A binder for this exosome subunit from Ignicoccus has to cover a surface where greasy and charged groups lie side by side. Leucine, isoleucine and tyrosine side chains sit on exposed strands among arginines, lysines and glutamates, with a helix and loops at the edges. The chemical problem is to shelter the nonpolar patches from water without leaving nearby charges unpartnered.

The target sequence: MIERVEVTVIIHATEDPEKVMESVFNLLGLNKEDVDEVETLRSRGHHGNPITYVKMVIKGKKAQKALRNIISRMDELEYQILKREMDLRTEGSKLYLRFDKQRAYLNEVSLSTGSDVVRVVAVFKGRVDEGALEKFRRADSAGR

The starting design, a helical minibinder of 67 residues: QADYRSVEEAAEAFRREFGDRRDDYPAMERELRRAAREAYDYLRRRGLAGDMSFERFLAYVEMQVYQ

Folding the sequences together gives this model.
Amino acid sequence: MIERVEVTVIIHATEDPEKVMESVFNLLGLNKEDVDEVETLRSRGHHGNPITYVKMVIKGKKAQKALRNIISRMDELEYQILKREMDLRTEGSKLYLRFDKQRAYLNEVSLSTGSDVVRVVAVFKGRVDEGALEKFRRADSAGR
Amino acid sequence: QADYRSVEEAAEAFRREFGDRRDDYPAMERELRRAAREAYDYLRRRGLAGDMSFERFLAYVEMQVYQ
């Protein structure tokens, strides 16, 4: 079971904030009204350009729904790689994921190792093991 | 041991150390969080953190590192 999902994104000065947030909500399959906590910070990046940091917290059943929306839509090859790398992406009750921000705007779920990402931390109520995502991948409500 | 004069200076230094690293797994994030805790504790001892919580300081660090 999922305690919460934490989502973090950076909005650069050259980006449309509405499009960046659309990327986030595409990924989560949620609306802004579903978000339980929001922290927005504005500062300057390395070259003095304005940047905006947005951190959102989604709790309980909504967090579980969001994780299911993400995991159920992953490409099968990518999911198998994620499953094999679970120990590299977990620490205690936390699972660390990063998704391509631009592809998320296009409503695609794509893992990314770059810097232009939507960062997702899924916080489980117990320890995360290799099988933790299996039930989300076999989602009966999404099965046809 | 770095002698930071402000939250902003510390956060920018983290960009130089952790920014653009290709490795984005929990090991890197764990190292980042540990180093940020040490920097935050230093800033607090020097009276340079004001009423900022660690989590807010970490957000400024992450903003610099992941921009």
């Amino acid at each position: 079971m999922i305690e919460r999902v934490e989502v973090t994104v950076i909005i650069h000065a050259t980006e449309d904030p509405e499009k960046v947030m659309e990327s986030v909500f595409n990924l989560l399959g949620l609306n802004k009204e579903d978000v339980d906590e929001v922290e927005t910070l504005r500062s300057r990046g390395h070259h003095g350009n304005p940047i905006t940091y947005v951190k959102m917290v989604i709790k309980g059943k909504k967090a579980q729904k969001a994780l299911r929306n993400i995991i159920s839509r992953m490409d099968e090859l990518e999911y198998q790689i994620l499953k094999r790398e679970m120990d590299l992406r977990t620490e205690g009750s936390k699972l660390y994921l990063r998704f391509d921000k631009q592809r998320a705007y296009l409503n695609e779920v794509s893992l990314s190792t770059g810097s232009d990402v939507v960062r997702v931390v899924a916080v489980f109520k117990g320890r995360v093991d290799e099988g933790a995502l299996e039930k989300f991948r076999r989602a009966d409500s999404a099965g046809r | 041991q770095a002698d930071y004069r402000s939250v902003e200076e510390a956060a920018e230094a983290f960009r130089r150390e952790f920014g653009d690293r290709r490795d984005d797994y929990p090991a890197m994030e764990r190292e980042l969080r540990r180093a940020a805790r040490e920097a935050y504790d230093y800033l607090r001892r020097r009276g340079l953190a004001g009423d900022m919580s660690f989590e807010r300081f970490l957000a400024y660090v992450e903003m610099q590192v992941y921009q």

All structures and outcomes here are computed predictions, and none comes from an assay. Each round mutates the best design so far, called the parent, and is judged against it. Mutations are always in the binder.

Round 1 makes Y25I, and predicted affinity is about unchanged. In the loop before the binder's second helix, Tyr25 lies against the target's Arg89, while isoleucine leans on the target's Tyr96 and Arg98 instead. One resting place seems as good as the other, and the parent stays.

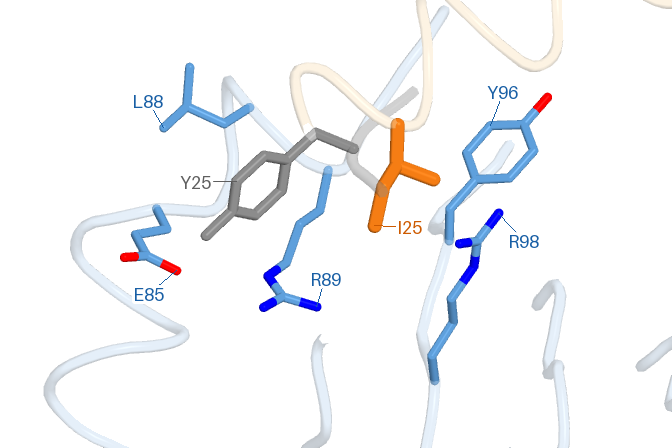
Y25I near the target's Arg89, Tyr96 and Arg98, with the old side chain gray, the new one orange and target residues blue. Each close-up shows one of several predicted models, with close polar atoms joined by dashes; the text follows the consensus of the predictions, so the two can differ.

Round 2 tries P26A, and predicted affinity increases. Pro26, early in the second helix, nestles against the target's Leu88, Arg89, Thr90 and Tyr96. Alanine stays in that niche and adds a backbone-to-backbone hydrogen bond with Leu88. Proline has no amide hydrogen to donate, so freeing that group is a plausible source of the gain. The binder's Tyr25 also acquires a hydrogen bond to Arg89. This design becomes the parent.

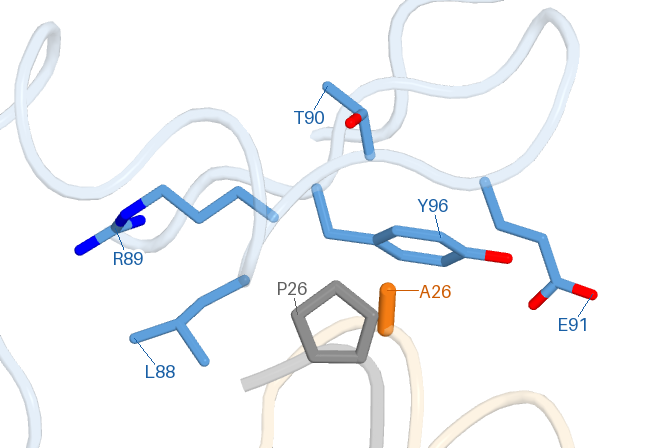
P26A beside the target's Leu88, Arg89, Thr90 and Tyr96.

With M63A in round 3, predicted affinity rises. Met63, in the third helix, spreads over the target's Leu41, Arg42, Ser43, Ile51 and Tyr53, whereas alanine touches only Tyr53. Lost packing cannot itself explain a gain, but a smaller side chain may let the helix settle better on the strands. Consistent with that, the binder's Arg56 now hydrogen bonds to the backbone of the target's Thr40. Ala63 is carried forward.

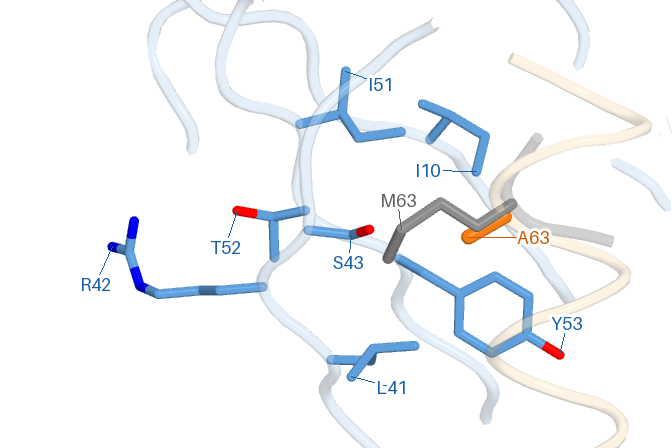
M63A facing the target's Leu41, Ser43, Ile51 and Tyr53.

Round 4 combines Y60W and Q64I in the third helix, and predicted affinity falls sharply. Tryptophan rests on the target's Leu41, as tyrosine does. Isoleucine, however, cannot make Gln64's hydrogen bond to the backbone of the target's Arg44, and only grazes Ser43 and Arg44. The missing bond or the bulkier ring could be responsible, and both mutations are dropped.

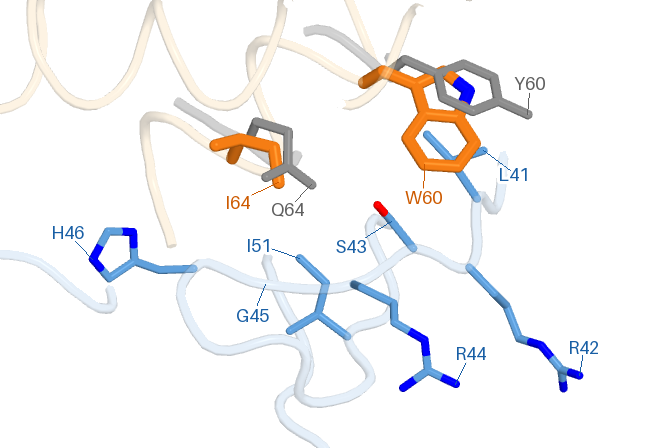
Y60W and Q64I along the target's Leu41, Ser43 and Arg44.

In round 5, Y60K decreases predicted affinity greatly. The parent's Tyr60 covers the target's Leu41, but with lysine the binder cannot be placed reliably, so there are no new contacts to read. A flexible, charged chain is probably a poor cover for leucine. Tyrosine stays.

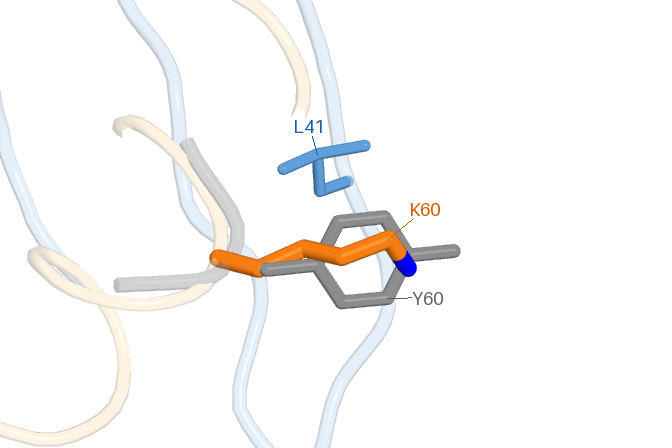
Y60K next to the target's Leu41.

Round 6 pairs E12P with R30F, and predicted affinity falls. Glu12, in the first helix, just brushes the target's His46; proline makes no lasting contact, and the binder's Arg15 loses its hydrogen bond to that histidine. In the second helix, phenylalanine replaces Arg30's salt bridge to the target's Glu91 with simple packing. Either the lost charge pair or proline's tendency to disrupt helices could be the cause. Neither mutation is kept.

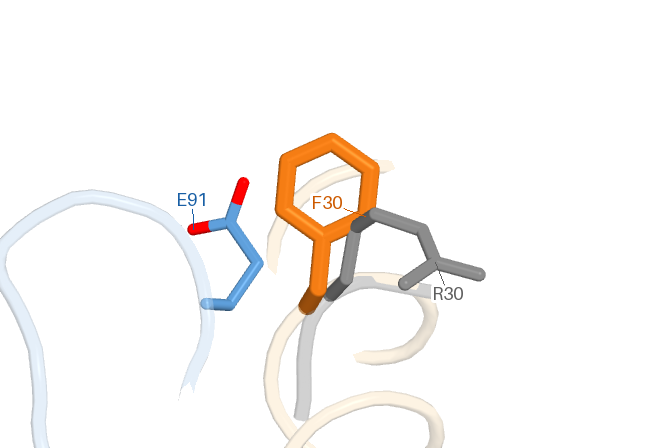
R30F beside the target's Glu91.

R30Y, in round 7, leaves predicted affinity essentially level. Tyrosine also gives up the salt bridge and lies against the target's Glu91. Exposed charge pairs often contribute little, because water solvates both partners well. This casts suspicion on the proline in round 6, although tyrosine is not an exact stand-in for phenylalanine. The parent keeps Arg30.

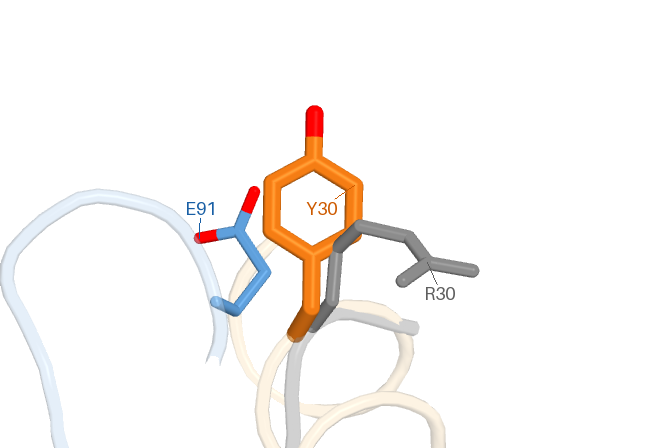
R30Y against the target's Glu91.

Round 8 makes Y25L, with no real change in predicted affinity. In this parent, Tyr25 contacts the target's Leu88, Arg89 and Arg98 and hydrogen bonds to Arg89. Leucine still lies against both arginines and makes a backbone hydrogen bond with Leu88, while the binder's nearby Arg22 trades its bond to Arg98 for one to the backbone of the target's Thr113. The loop appears able to rearrange around different hydrophobic residues. Tyr25 remains.

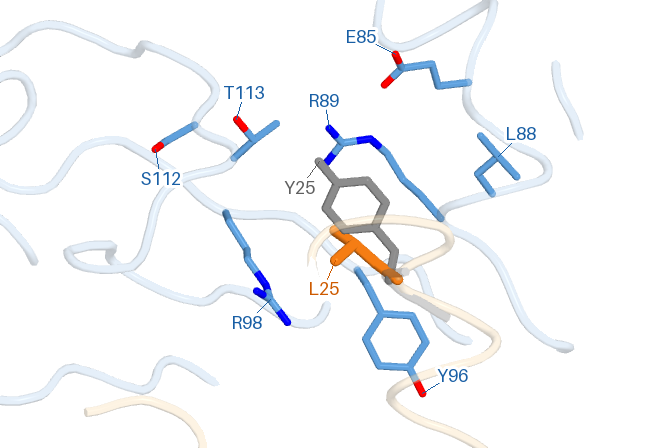
Y25L among the target's Leu88, Arg89 and Arg98.

Predicted affinity holds steady with R22M in round 9. Arg22, in the same loop, hydrogen bonds through its backbone to the target's Arg98 and leans on Ser115. Methionine preserves both interactions and also reaches the target's Gly114, so the positive charge seems dispensable. The parent is unchanged.

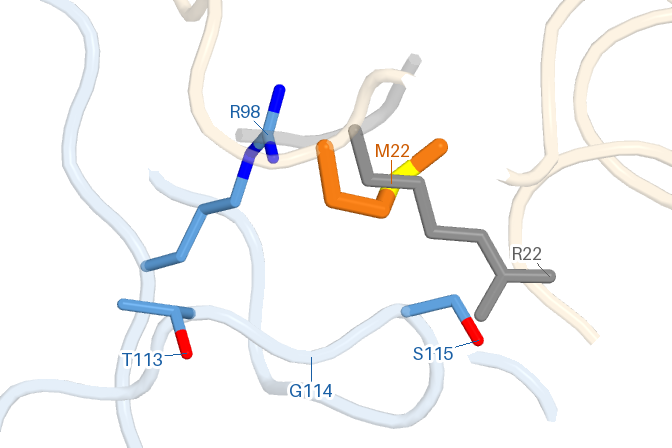
R22M near the target's Arg98, Gly114 and Ser115.

Round 10 tests E12A, and predicted affinity hardly moves. Glutamate's faint contact with the target's His46 disappears, apparently at no cost. Since helix-friendly alanine is tolerated, any harm from proline here would more likely come from its backbone than from removing the acid. Glu12 stays.

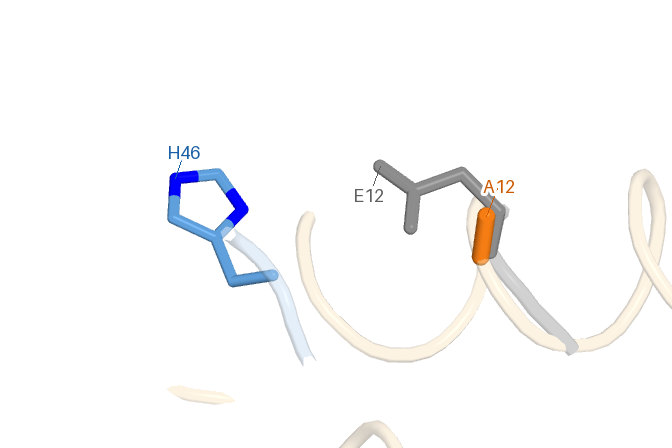
E12A near the target's His46.

Round 11 brings A59M and Y66F together in the third helix, and predicted affinity increases. Ala59 touches only the target's Tyr53, while methionine extends across Glu39, Leu41, Tyr53 and Lys55. Its flexible, nonpolar chain suits a patch built from leucine, tyrosine and the carbon stems of charged residues. Phenylalanine sheds a hydroxyl and lies on the target's Arg119 as Tyr66 does. The wider packing is an appealing explanation, but neither mutation is tested alone. Both enter the parent.

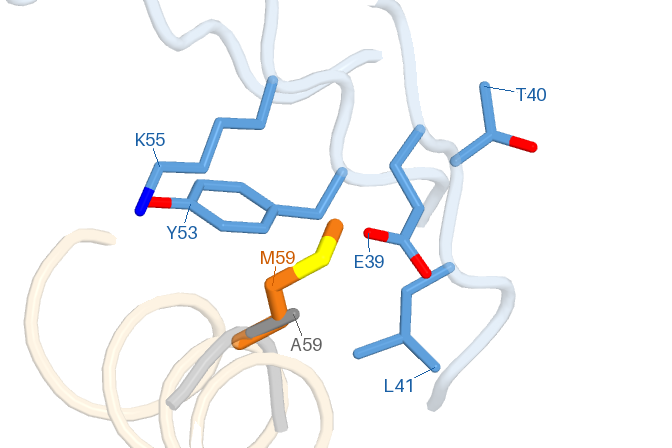
A59M over the target's Glu39, Leu41, Tyr53 and Lys55.

With E55H and M59L in round 12, predicted affinity decreases steeply. The binder's Glu55, in the third helix, scarcely reaches the target's Lys55, whereas histidine hydrogen bonds to the target's Glu39. Leucine at 59 loses methionine's contact with Leu41. Meanwhile, the binder's Arg56 loses its salt bridge to Glu39 and its hold on Thr40 and Leu41. Histidine may displace the arginine, or branched leucine may fit poorly. The pair is discarded.

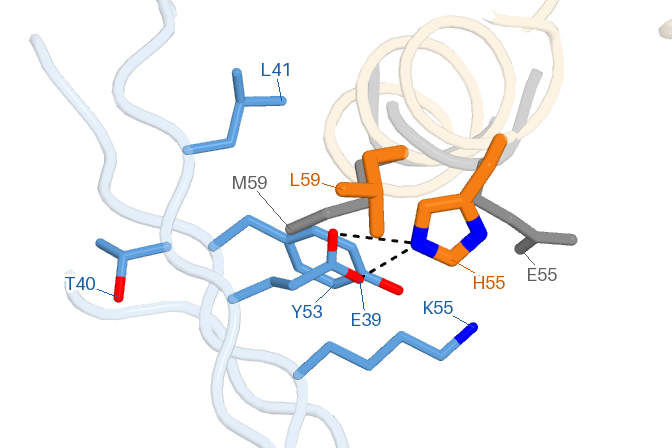
E55H and M59L facing the target's Glu39, Leu41, Tyr53 and Lys55.

Round 13 makes E29M, and predicted affinity falls. From the second helix, Glu29 rests on the target's Tyr96 and forms salt bridges with Arg98 and Arg119. Methionine keeps the packing but cannot balance those charges, and the binder's Tyr25 shifts away from Leu88 and Arg89. An acid between two arginines probably matters more than the charge pair at position 30, and Glu29 is retained.

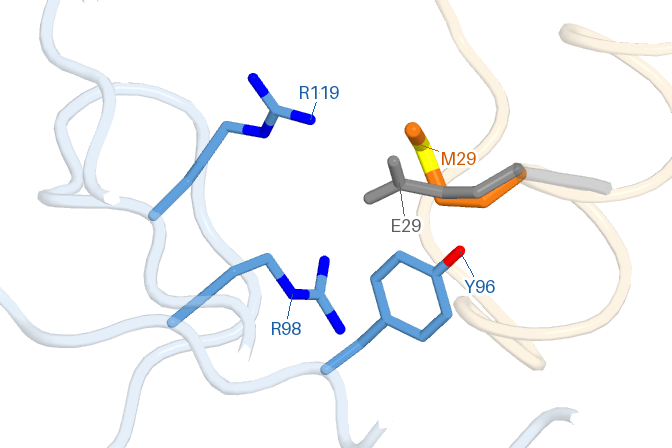
E29M beside the target's Tyr96, Arg98 and Arg119.

F66L follows in round 14, and predicted affinity falls a long way. Both side chains touch the target's Arg119 from the end of the third helix, so the contacts alone do not explain this. An aromatic face can attract arginine's flat, positive group in a way leucine cannot, which would fit both tyrosine and phenylalanine serving here. Phe66 stays.

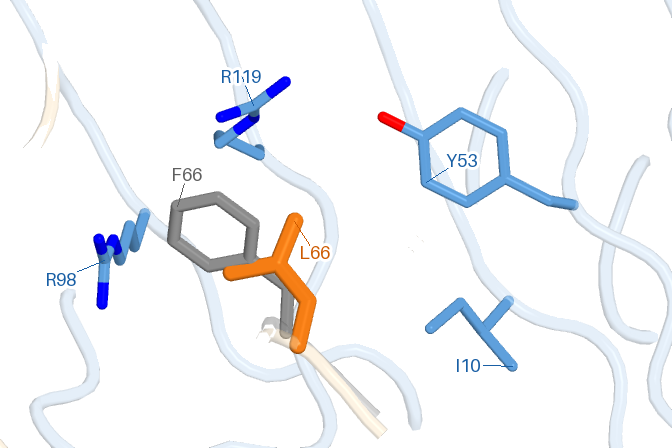
F66L against the target's Arg119, with Tyr53 and Arg98 nearby.

In round 15, R22A decreases predicted affinity. The loop loses its backbone hydrogen bond to the target's Arg98 and its contact with Ser115, and alanine only skims Arg98 and Thr113. Given that methionine is tolerated, a long side chain may be what holds this loop in place. The mutation is dropped.

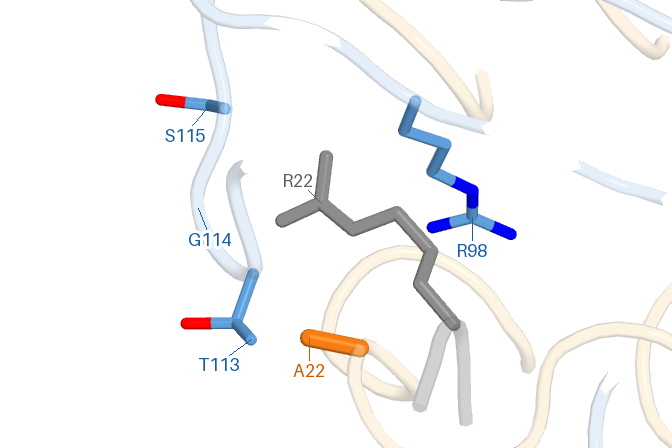
R22A near the target's Arg98, Thr113 and Ser115.

Round 16 joins E62Q with Q67K, and predicted affinity decreases sharply. In the third helix, glutamine keeps Glu62's hydrogen bond to the target's Tyr53 but forfeits the salt bridges with Lys55 and Arg119. At the binder's tail, lysine still lies along the target's Gly45 and His46 but lacks Gln67's hydrogen bond to the His46 backbone. Both mutations make the binder more positive against a basic surface, and either could be costly. Neither is kept.

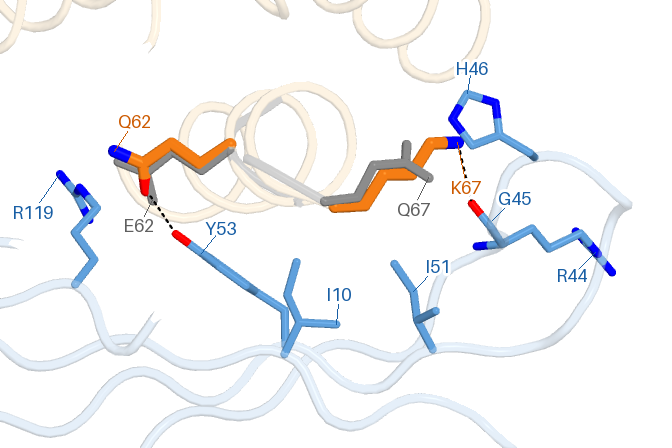
E62Q and Q67K near the target's Gly45, His46, Tyr53 and Arg119.

The best design comes from round 11 and carries P26A, M63A, A59M and Y66F. Its predicted affinity is far above that of the start, and its interface is modelled with confidence.

The final sequence: QADYRSVEEAAEAFRREFGDRRDDYAAMERELRRAAREAYDYLRRRGLAGDMSFERFLMYVEAQVFQ

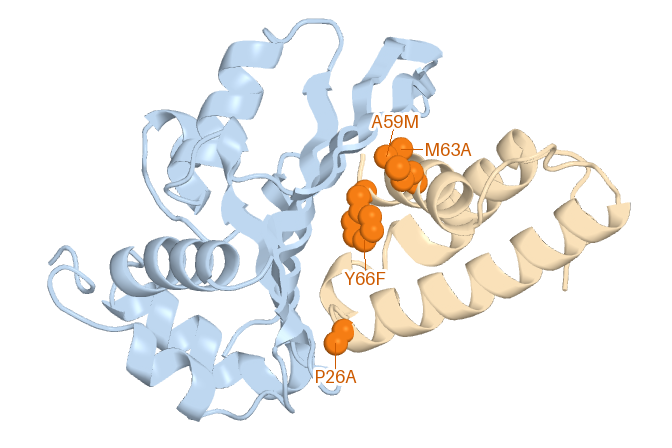
The final complex, with the target pale blue, the binder pale orange and side chains that differ from the start as orange spheres.

The predictions favor a binder whose second and third helices carry the interface. Over the target's Leu41 and Tyr53, they favor tyrosine at binder position 60, small alanine at 63 and probably a long nonpolar chain at 59. The target's Arg98, Arg119 and Lys55 are best met by an acid at 29, probably another at 62, and an aromatic ring at 66. Alanine at 26 allows backbone pairing with the target's Leu88, and position 22 prefers length, charged or not.

Positions 25 and 30 are more forgiving, and 12 accepts alanine. The predictions argue against lysine at 60, leucine at 66, alanine at 22 and removing the charge at 29. On the weaker evidence of paired mutations, they also discourage proline in the first helix and disturbing the polar contacts of the binder's Arg56, Gln64 and Gln67.